# A nanobody against a bacterial methylated-DNA--protein-cysteine methyltransferase

Target, methylated-DNA--protein-cysteine methyltransferase: MTSSTLRVLTSPIGPIRIEVLDGRVRHVGIADGTEPATPTPAEHSGDAAVASVAVEQVQEYLDRRRTRFDLPLDLPGTPFQRSVWEVLQGIPYGETISYGELARRVGNPAAQRAVGGANRSNPIAIVVPCHRVIGADGGLGGYAFGVERKRWLLDLEQG

Starting nanobody, numbered sequentially along the chain: QVQLVESGGGSVQAGGSLRLSCAASGYTSSISAMGWFRQAPGKEREGVAALRWASIITYYADSVKGRFTVSLDNAKNTVYLQMNSLKPEDTALYYCAADLKWTKKLLEPEWYDYWGQGTQVTVSA

Predicted structure:
Amino acid sequence: MTSSTLRVLTSPIGPIRIEVLDGRVRHVGIADGTEPATPTPAEHSGDAAVASVAVEQVQEYLDRRRTRFDLPLDLPGTPFQRSVWEVLQGIPYGETISYGELARRVGNPAAQRAVGGANRSNPIAIVVPCHRVIGADGGLGGYAFGVERKRWLLDLEQG
Amino acid sequence: QVQLVESGGGSVQAGGSLRLSCAASGYTSSISAMGWFRQAPGKEREGVAALRWASIITYYADSVKGRFTVSLDNAKNTVYLQMNSLKPEDTALYYCAADLKWTKKLLEPEWYDYWGQGTQVTVSA
């Protein structure tokens, strides 16, 4: 029975939790900073290695030394969700697209509300760049970890 | 609601300096960016300088680069525009503005929702 490998790194926007299972990153989230950050012991050398690389790459991104991620990802979701998350991975560092453009790129221009929902349900924050989708008017919309963290990530990518 | 109050305008001879202040109050935690804009008689309002509130990344119009500096005092929620080497063509009514959304186009006035009343800067030859 394989258990997940958890790593946590400190960041200006709170602890970032990275979960690896079966050799793939399956979750990245941003905690509120009031909870203890307790990494799990390494159960599996392969998962520990992937987790270490993921921590390194996220740290490099936070330090503005990395603009692209090279990590094995597991994105469990519906076919529609996965199509949205695939388009997100194509949005370049420092760029944004609108919810309308996201809907067009997934092949359904009328689906702005649905792509917004899928965008918000992204299981792998930062690495799959859901923060790069904003309103055509500049509105931040929703973000699973709060609009202040979304703004912070957008600003980070401008410097 | 964000309220913005400019001060520091006045008259100066060419080559002189002025420092404008913009004090922000209200829901200041929601501010994403602050900008300085100016409007001379008969001209459209134009972007002069801007900064991102949290990251302090600054932006300048080409006409003021090297002469003007925008800065933020977080403790006072006040943005400053230091204007050096002033020229008669800098004469204008200067406004500060706040953006609570997000844009890459910080020097375009259409992206800003909250505006001050303006402070006059007059530069004589």
């Amino acid at each position: 029975m394989t258990s997940s490998t958890l790593r946590v790194l400190t960041s200006p926007i709170g602890p970032i939790r990275i979960e690896v299972l079966d050799g793939r990153v399956r979750h990245v989230g941003i905690a509120d900073g009031t909870e203890p950050a307790t990494p799990t012991p390494a159960e599996h050398s392969g998962d520990a290695a992937v987790a270490s690389v993921a921590v390194e790459q996220v740290q490099e991104y936070l330090d503005r030394r990395r603009t692209r991620f090279d990590l094995p990802l597991d994105l469990p979701g519906t076919p529609f969700q996965r199509s949205v998350w695939e388009v997100l991975q194509g949005i370049p560092y420092g760029e944004t697209i609108s919810y309308g453009e996201l809907a067009r790129r997934v092949g359904n221009p009328a689906a702005q509300r649905a792509v917004g929902g899928a965008n918000r349900s992204n299981p792998i924050a930062i690495v799959v760049p859901c923060h790069r989708v904003i309103g055509a008017d500049g509105g931040l919309g929703g973000y699973a970890f709060g609009v202040e963290r979304k703004r912070w990530l957008l600003d980070l990518e401008q410097g | 609601q964000v309220q913005l109050v400019e001060s520091g305008g006045g008259s100066v001879q060419a080559g002189g300096s002025l420092r404008l202040s913009c004090a922000a109050s209200g829901y200041t935690s929601s501010i994403s960016a602050m900008g300085w804009f100016r409007q001379a008689p008969g001209k459209e309002r134009e972007g002069v300088a801007a900064l991102r509130w949290a990251s302090i990344i600054t932006y300048y119009a080409d006409s003021v680069k090297g002469r003007f500096t925008v800065s933020l005092d977080n403790a006072k929620n006040t943005v400053y525009l230091q204007m050096n080497s002033l020229k008669p063509e800098d004469t204008a009514l200067y406004y500060c503005a706040a953006d609570l959304k997000w844009t890459k186009k910080l020097l375009e006035p259409e992206w800003y929702d909250y505006w001050g009343q303006g402070t006059q800067v007059t530069v004589s030859a």

Every structure and effect described here came from computational prediction, not from measurement.

## The CDR3 and CDR2 contacts

The first candidate had methionine in place of the nanobody's Trp102 and histidine in place of Lys104. Trp102 had rested against target Leu140, Leu154 and Gln158 and hydrogen-bonded to Gly138 and Asp155, while Lys104 formed a salt bridge with Glu95. As a result of these mutations, predicted affinity fell sharply, and no reliable pose emerged. Methionine lacks the broad ring and its hydrogen-bond donor, and histidine is mostly uncharged, so either could have been responsible.

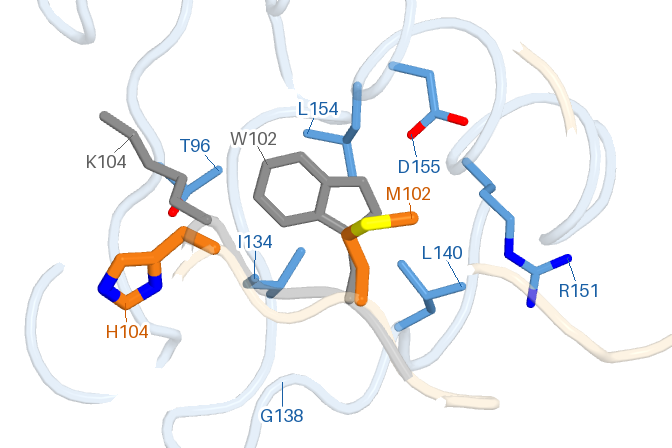
Met102 and His104 overlaid on the earlier pose near target Leu140, Leu154 and Asp155, with old side chains gray, new ones orange and target residues blue. Only one of the repeated predictions is pictured each time, with dashes for its possible hydrogen bonds; the text follows the consensus of the predictions, so the two can differ.

Next came isoleucine in place of Ser55, which lay against target Asp155, and valine in place of Leu100, which grazed Arg151. Relative to the starting template, the modelled interaction was much stronger. Ile55 reached Trp152 and Leu156 as well as Asp155, while Val100 remained marginal. Covering that hydrophobic patch on the target helix probably explained the gain, and this candidate became the template.

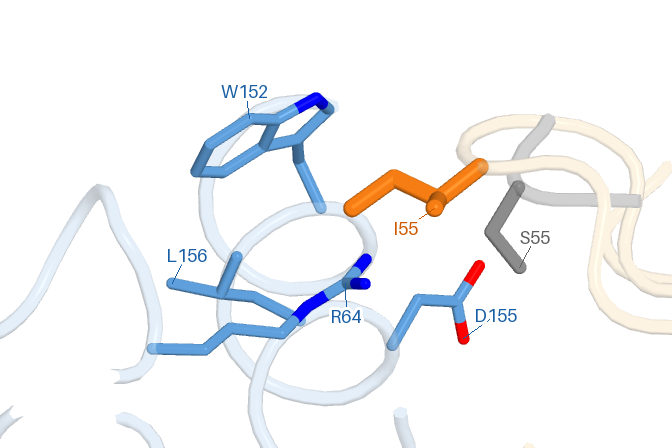
Ile55 beside target Trp152, Asp155 and Leu156.

## CDR1 beside target Arg151

Isoleucine was tried in place of Ser29, which skimmed target Arg151, with threonine in place of Ser32, which lay against that arginine and hydrogen-bonded to it. The substitutions reduced predicted affinity. Thr32 kept the contact but lost the hydrogen bond, and new backbone bonds from the binder's Ile29 and Ile31 to Arg151 apparently did not compensate.

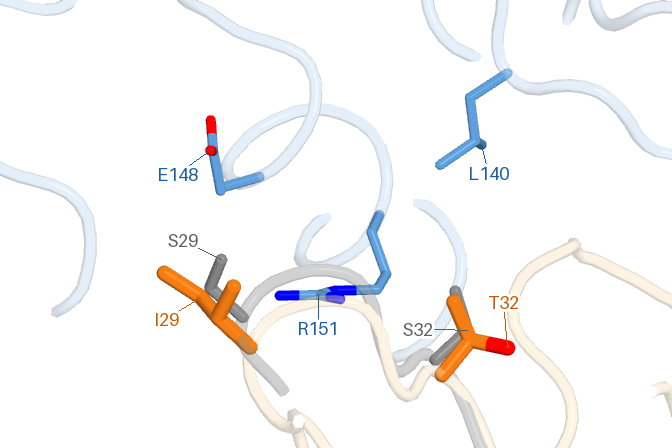
Ile29 and Thr32 near target Glu148 and Arg151.

Another candidate carried leucine in place of Ser29 and alanine in place of Ser30, both at the fringe of target Arg151. It was expected to bind about as avidly as the template, which was retained. The new residues were just as peripheral, suggesting that neither serine hydroxyl mattered much.

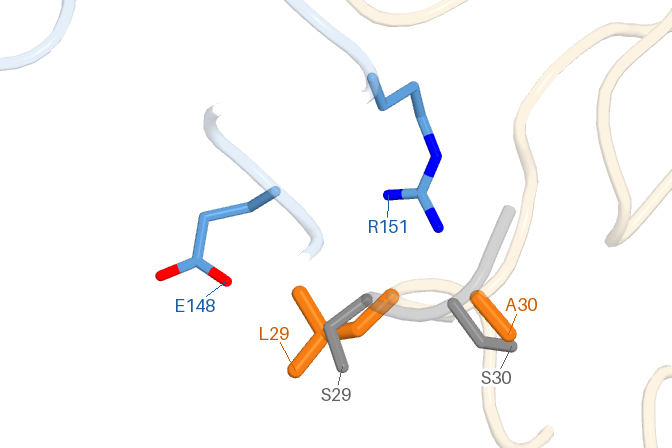
Leu29 and Ala30 near target Glu148 and Arg151.

## Around the target helix and Gly94

Glycine in place of Ala54, which brushed target Trp152 and Asp155, was paired with arginine in place of Lys104, which in this template hydrogen-bonded to the backbone of Gly94. Computed affinity dropped steeply, leaving no dependable pose. Glycine may have loosened CDR2, or arginine's broader tip may have fitted poorly despite keeping the charge.

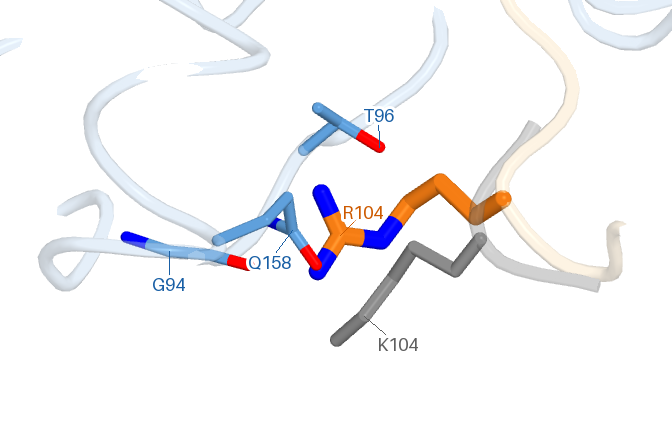
Arg104 overlaid on the earlier pose near target Gly94 and Thr96.

The following candidate had leucine in place of Ile31, only lightly touching target Arg151, and asparagine in place of Arg52, the salt-bridge partner of Asp155. Against the template, the predicted interaction was far weaker, and the nanobody could not be placed with confidence. Short, neutral asparagine cannot form that bridge, making it the likelier culprit.

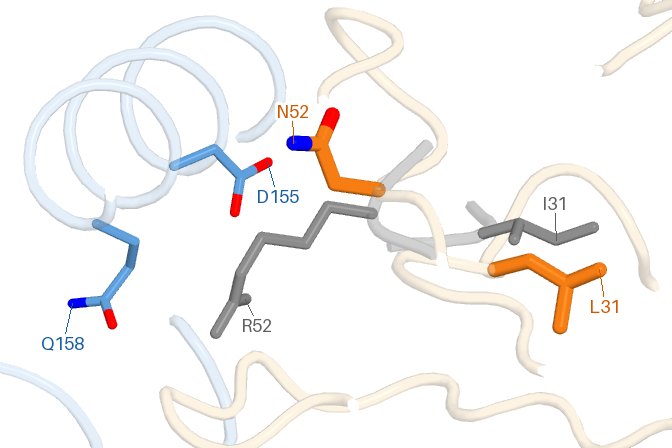
Leu31 and Asn52 with target Asp155 and Gln158.

Tyrosine in place of Arg52 was then combined with arginine in place of Lys104, altering the partners of target Asp155 and Gly94. These substitutions greatly reduced modelled affinity and gave no credible pose. Tyrosine also lacks the positive charge, but Arg104 had already appeared in a poor candidate, so the blame could not be divided.

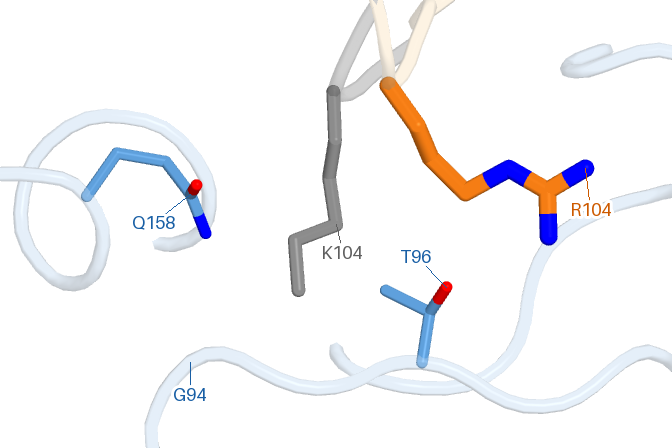
Arg104 laid onto the earlier pose beside target Gly94, Thr96 and Gln158.

## The CDR1 and CDR2 edges

Aspartate in place of Ser32, which hydrogen-bonded to target Arg151, came with glutamine in place of Tyr59, which grazed Gln158. This binder was predicted to bind far less avidly than the template, with no settled pose. An acid beside an arginine looks attractive, but there may have been too little room for a carboxylate and the water around it.

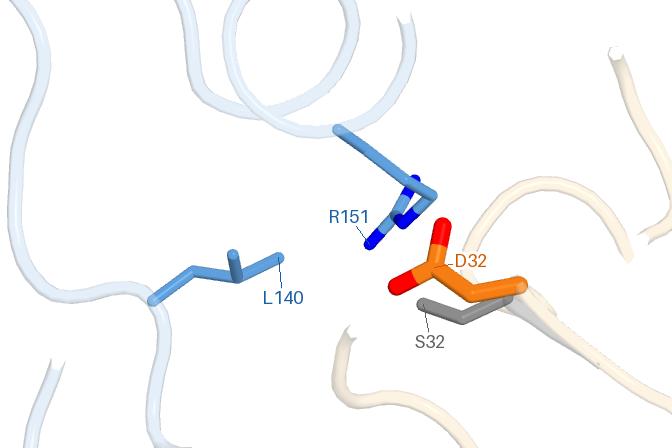
Asp32 overlaid on the earlier pose near target Leu140 and Arg151.

Histidine was put in place of both Ser30 and Ser32, the loose and the close neighbour of target Arg151. With these mutations, predicted affinity decreased greatly and the pose became uncertain. Two rings may have crowded the arginine.

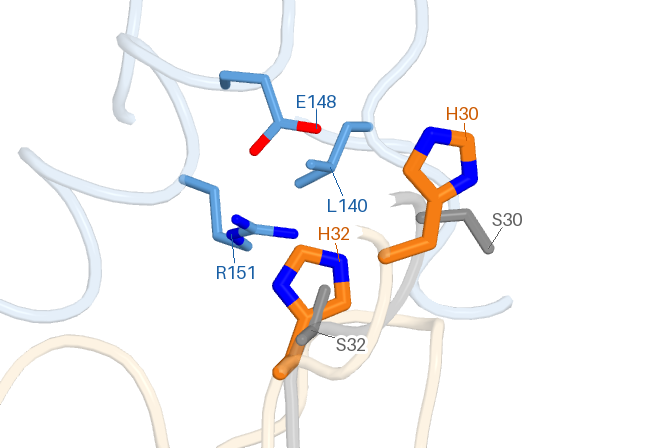
His30 and His32 near target Glu148 and Arg151.

The next candidate had glycine in place of Ser32, the hydrogen-bond partner of target Arg151, and leucine in place of Ile57, which lay against Gln158 and Gly159. The modelled interaction was stronger than the template's, so both mutations were carried forward. Gly32 hardly met Arg151, and Leu57 kept the same neighbours. The binder's Trp102 gained contact with target Thr96, while its Lys101 lost contact with Asp137. The serine's hydrogen bond was evidently dispensable, and the nanobody may have settled into a better fit.

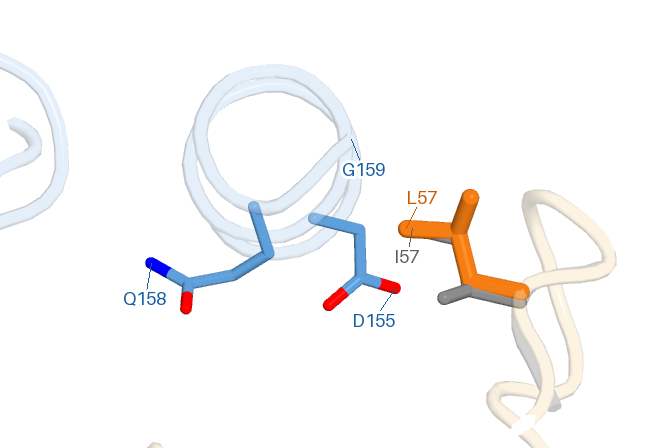
Leu57 beside target Gln158 and Gly159.

Glycine in place of Ser30, still marginal to target Arg151, accompanied phenylalanine in place of Leu57, which covered Gln158 and Gly159. The substitutions lowered predicted affinity. Gly30 made a backbone hydrogen bond to Arg151, while Phe57 kept Gly159 but exchanged Gln158 for Arg64. The ring perhaps suited the end of the helix less well than leucine.

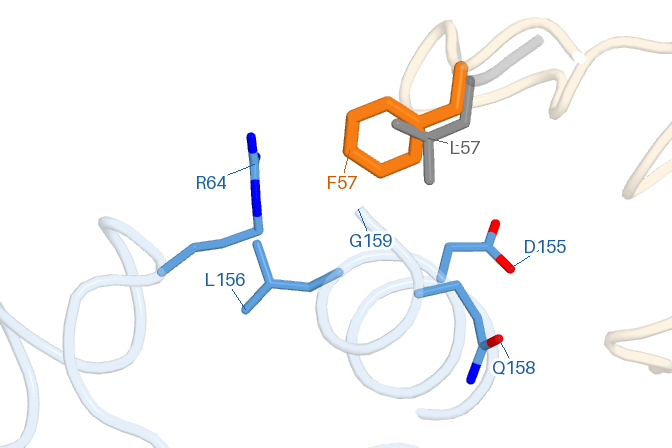
Phe57 among target Arg64, Gln158 and Gly159.

Tyrosine in place of Ser30 and lysine in place of Gly32 changed two residues that only brushed target Arg151. The binder was expected to bind much less avidly than the template, and no trustworthy pose was found. Both mutations added bulk, and lysine brought a positive charge that the arginine would probably repel.

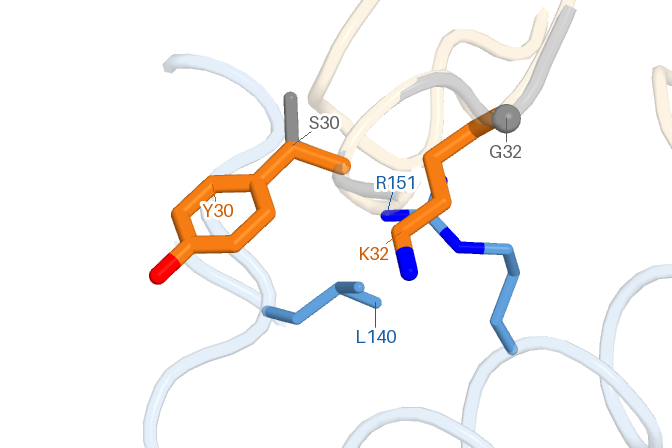
Tyr30 and Lys32 overlaid on the earlier pose near target Leu140 and Arg151.

## Along the helix from Arg151 to Gln158

Alanine in place of Gly32, at the margin of target Arg151, was tried with tyrosine in place of Arg52, which bridged to Asp155 and now also touched Gln158. As a result, computed affinity fell sharply, without a convincing pose. Every candidate lacking Arg52 had fared this way, which pointed to the salt bridge and left alanine's own effect unknown.

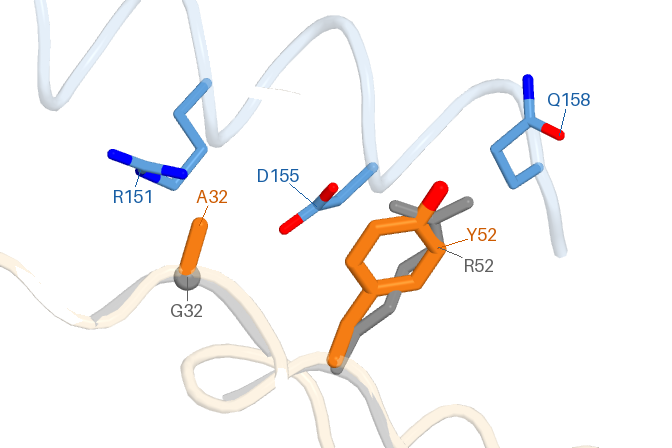
Ala32 and Tyr52 overlaid on the earlier pose near target Arg151, Asp155 and Gln158.

Valine in place of Ser29 and serine in place of Asp99 altered two residues with no consistent target contact. Relative to the template, the predicted interaction was stronger, and this candidate took over. Neither new residue engaged the target steadily, so the contacts did not explain the gain.

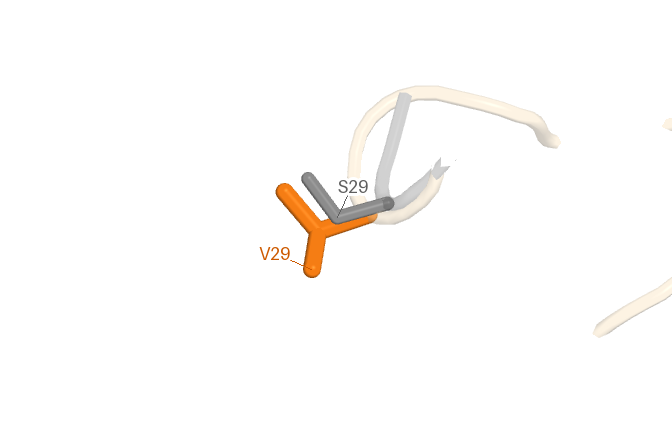
Val29, with no target residue close enough to be drawn.

Asparagine in place of Ala54, which skimmed target Trp152 and Asp155, came with lysine in place of Ile55, which covered Trp152, Asp155 and Leu156. The substitutions markedly reduced modelled affinity. Neither new residue held a steady contact, and the binder's Arg52 and Trp102 lost touch with target Gln158 and Ile134, respectively. A charged side chain probably suited the hydrophobic patch poorly, although asparagine may have contributed.

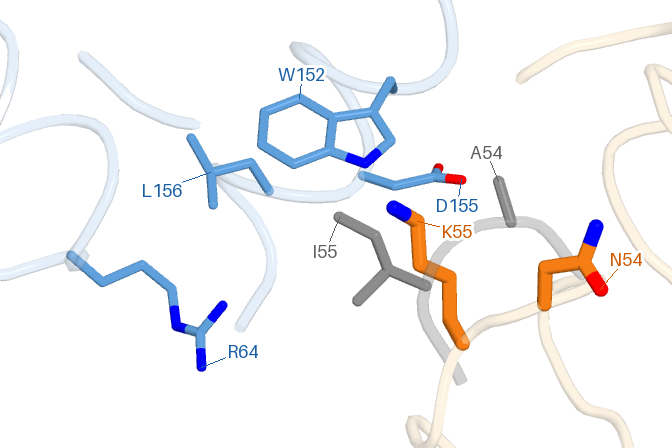
Asn54 and Lys55 near target Trp152, Asp155 and Leu156.

## What the target wants from a binder

The best design was the template carrying Val29, Gly32, Ile55, Leu57, Ser99 and Val100. It had a confident modelled interface and was predicted to bind much more strongly than the starting nanobody.

Final sequence: QVQLVESGGGSVQAGGSLRLSCAASGYTVSIGAMGWFRQAPGKEREGVAALRWAIILTYYADSVKGRFTVSLDNAKNTVYLQMNSLKPEDTALYYCAASVKWTKKLLEPEWYDYWGQGTQVTVSA

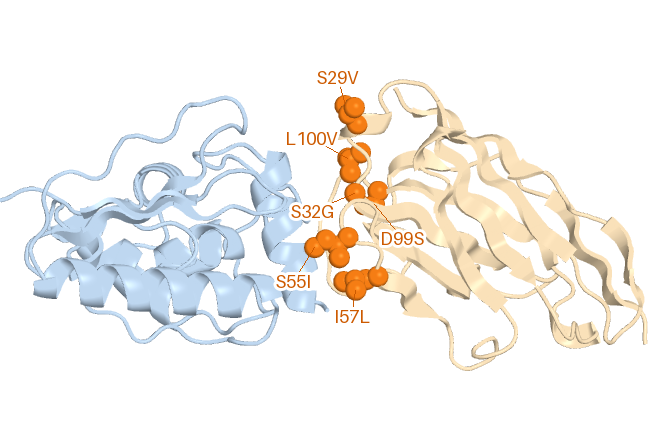
The final complex, with the target pale blue, the binder pale orange and side chains that differ from the start as orange spheres.

The predictions favored tryptophan at binder position 102, lying against target Thr96, Ile134, Leu140, Leu154 and Gln158 and hydrogen-bonding to Gly138 and Asp155. They also favored arginine at 52 opposite Asp155, lysine at 104 near Glu95, and aliphatic side chains at 55, over Trp152 and Leu156, and at 57, over Gln158 and Gly159. Target Arg151 was finally held by the backbone of the binder's Val100 and Lys101, with small residues preferred at 30 and 32.

They disfavored bulk or charge at 32, rings at 30 or 57, polar replacements at 54 and 55, and replacing Arg52, Trp102 or Lys104. Because mutations always came in pairs, each single-position preference remained an inference.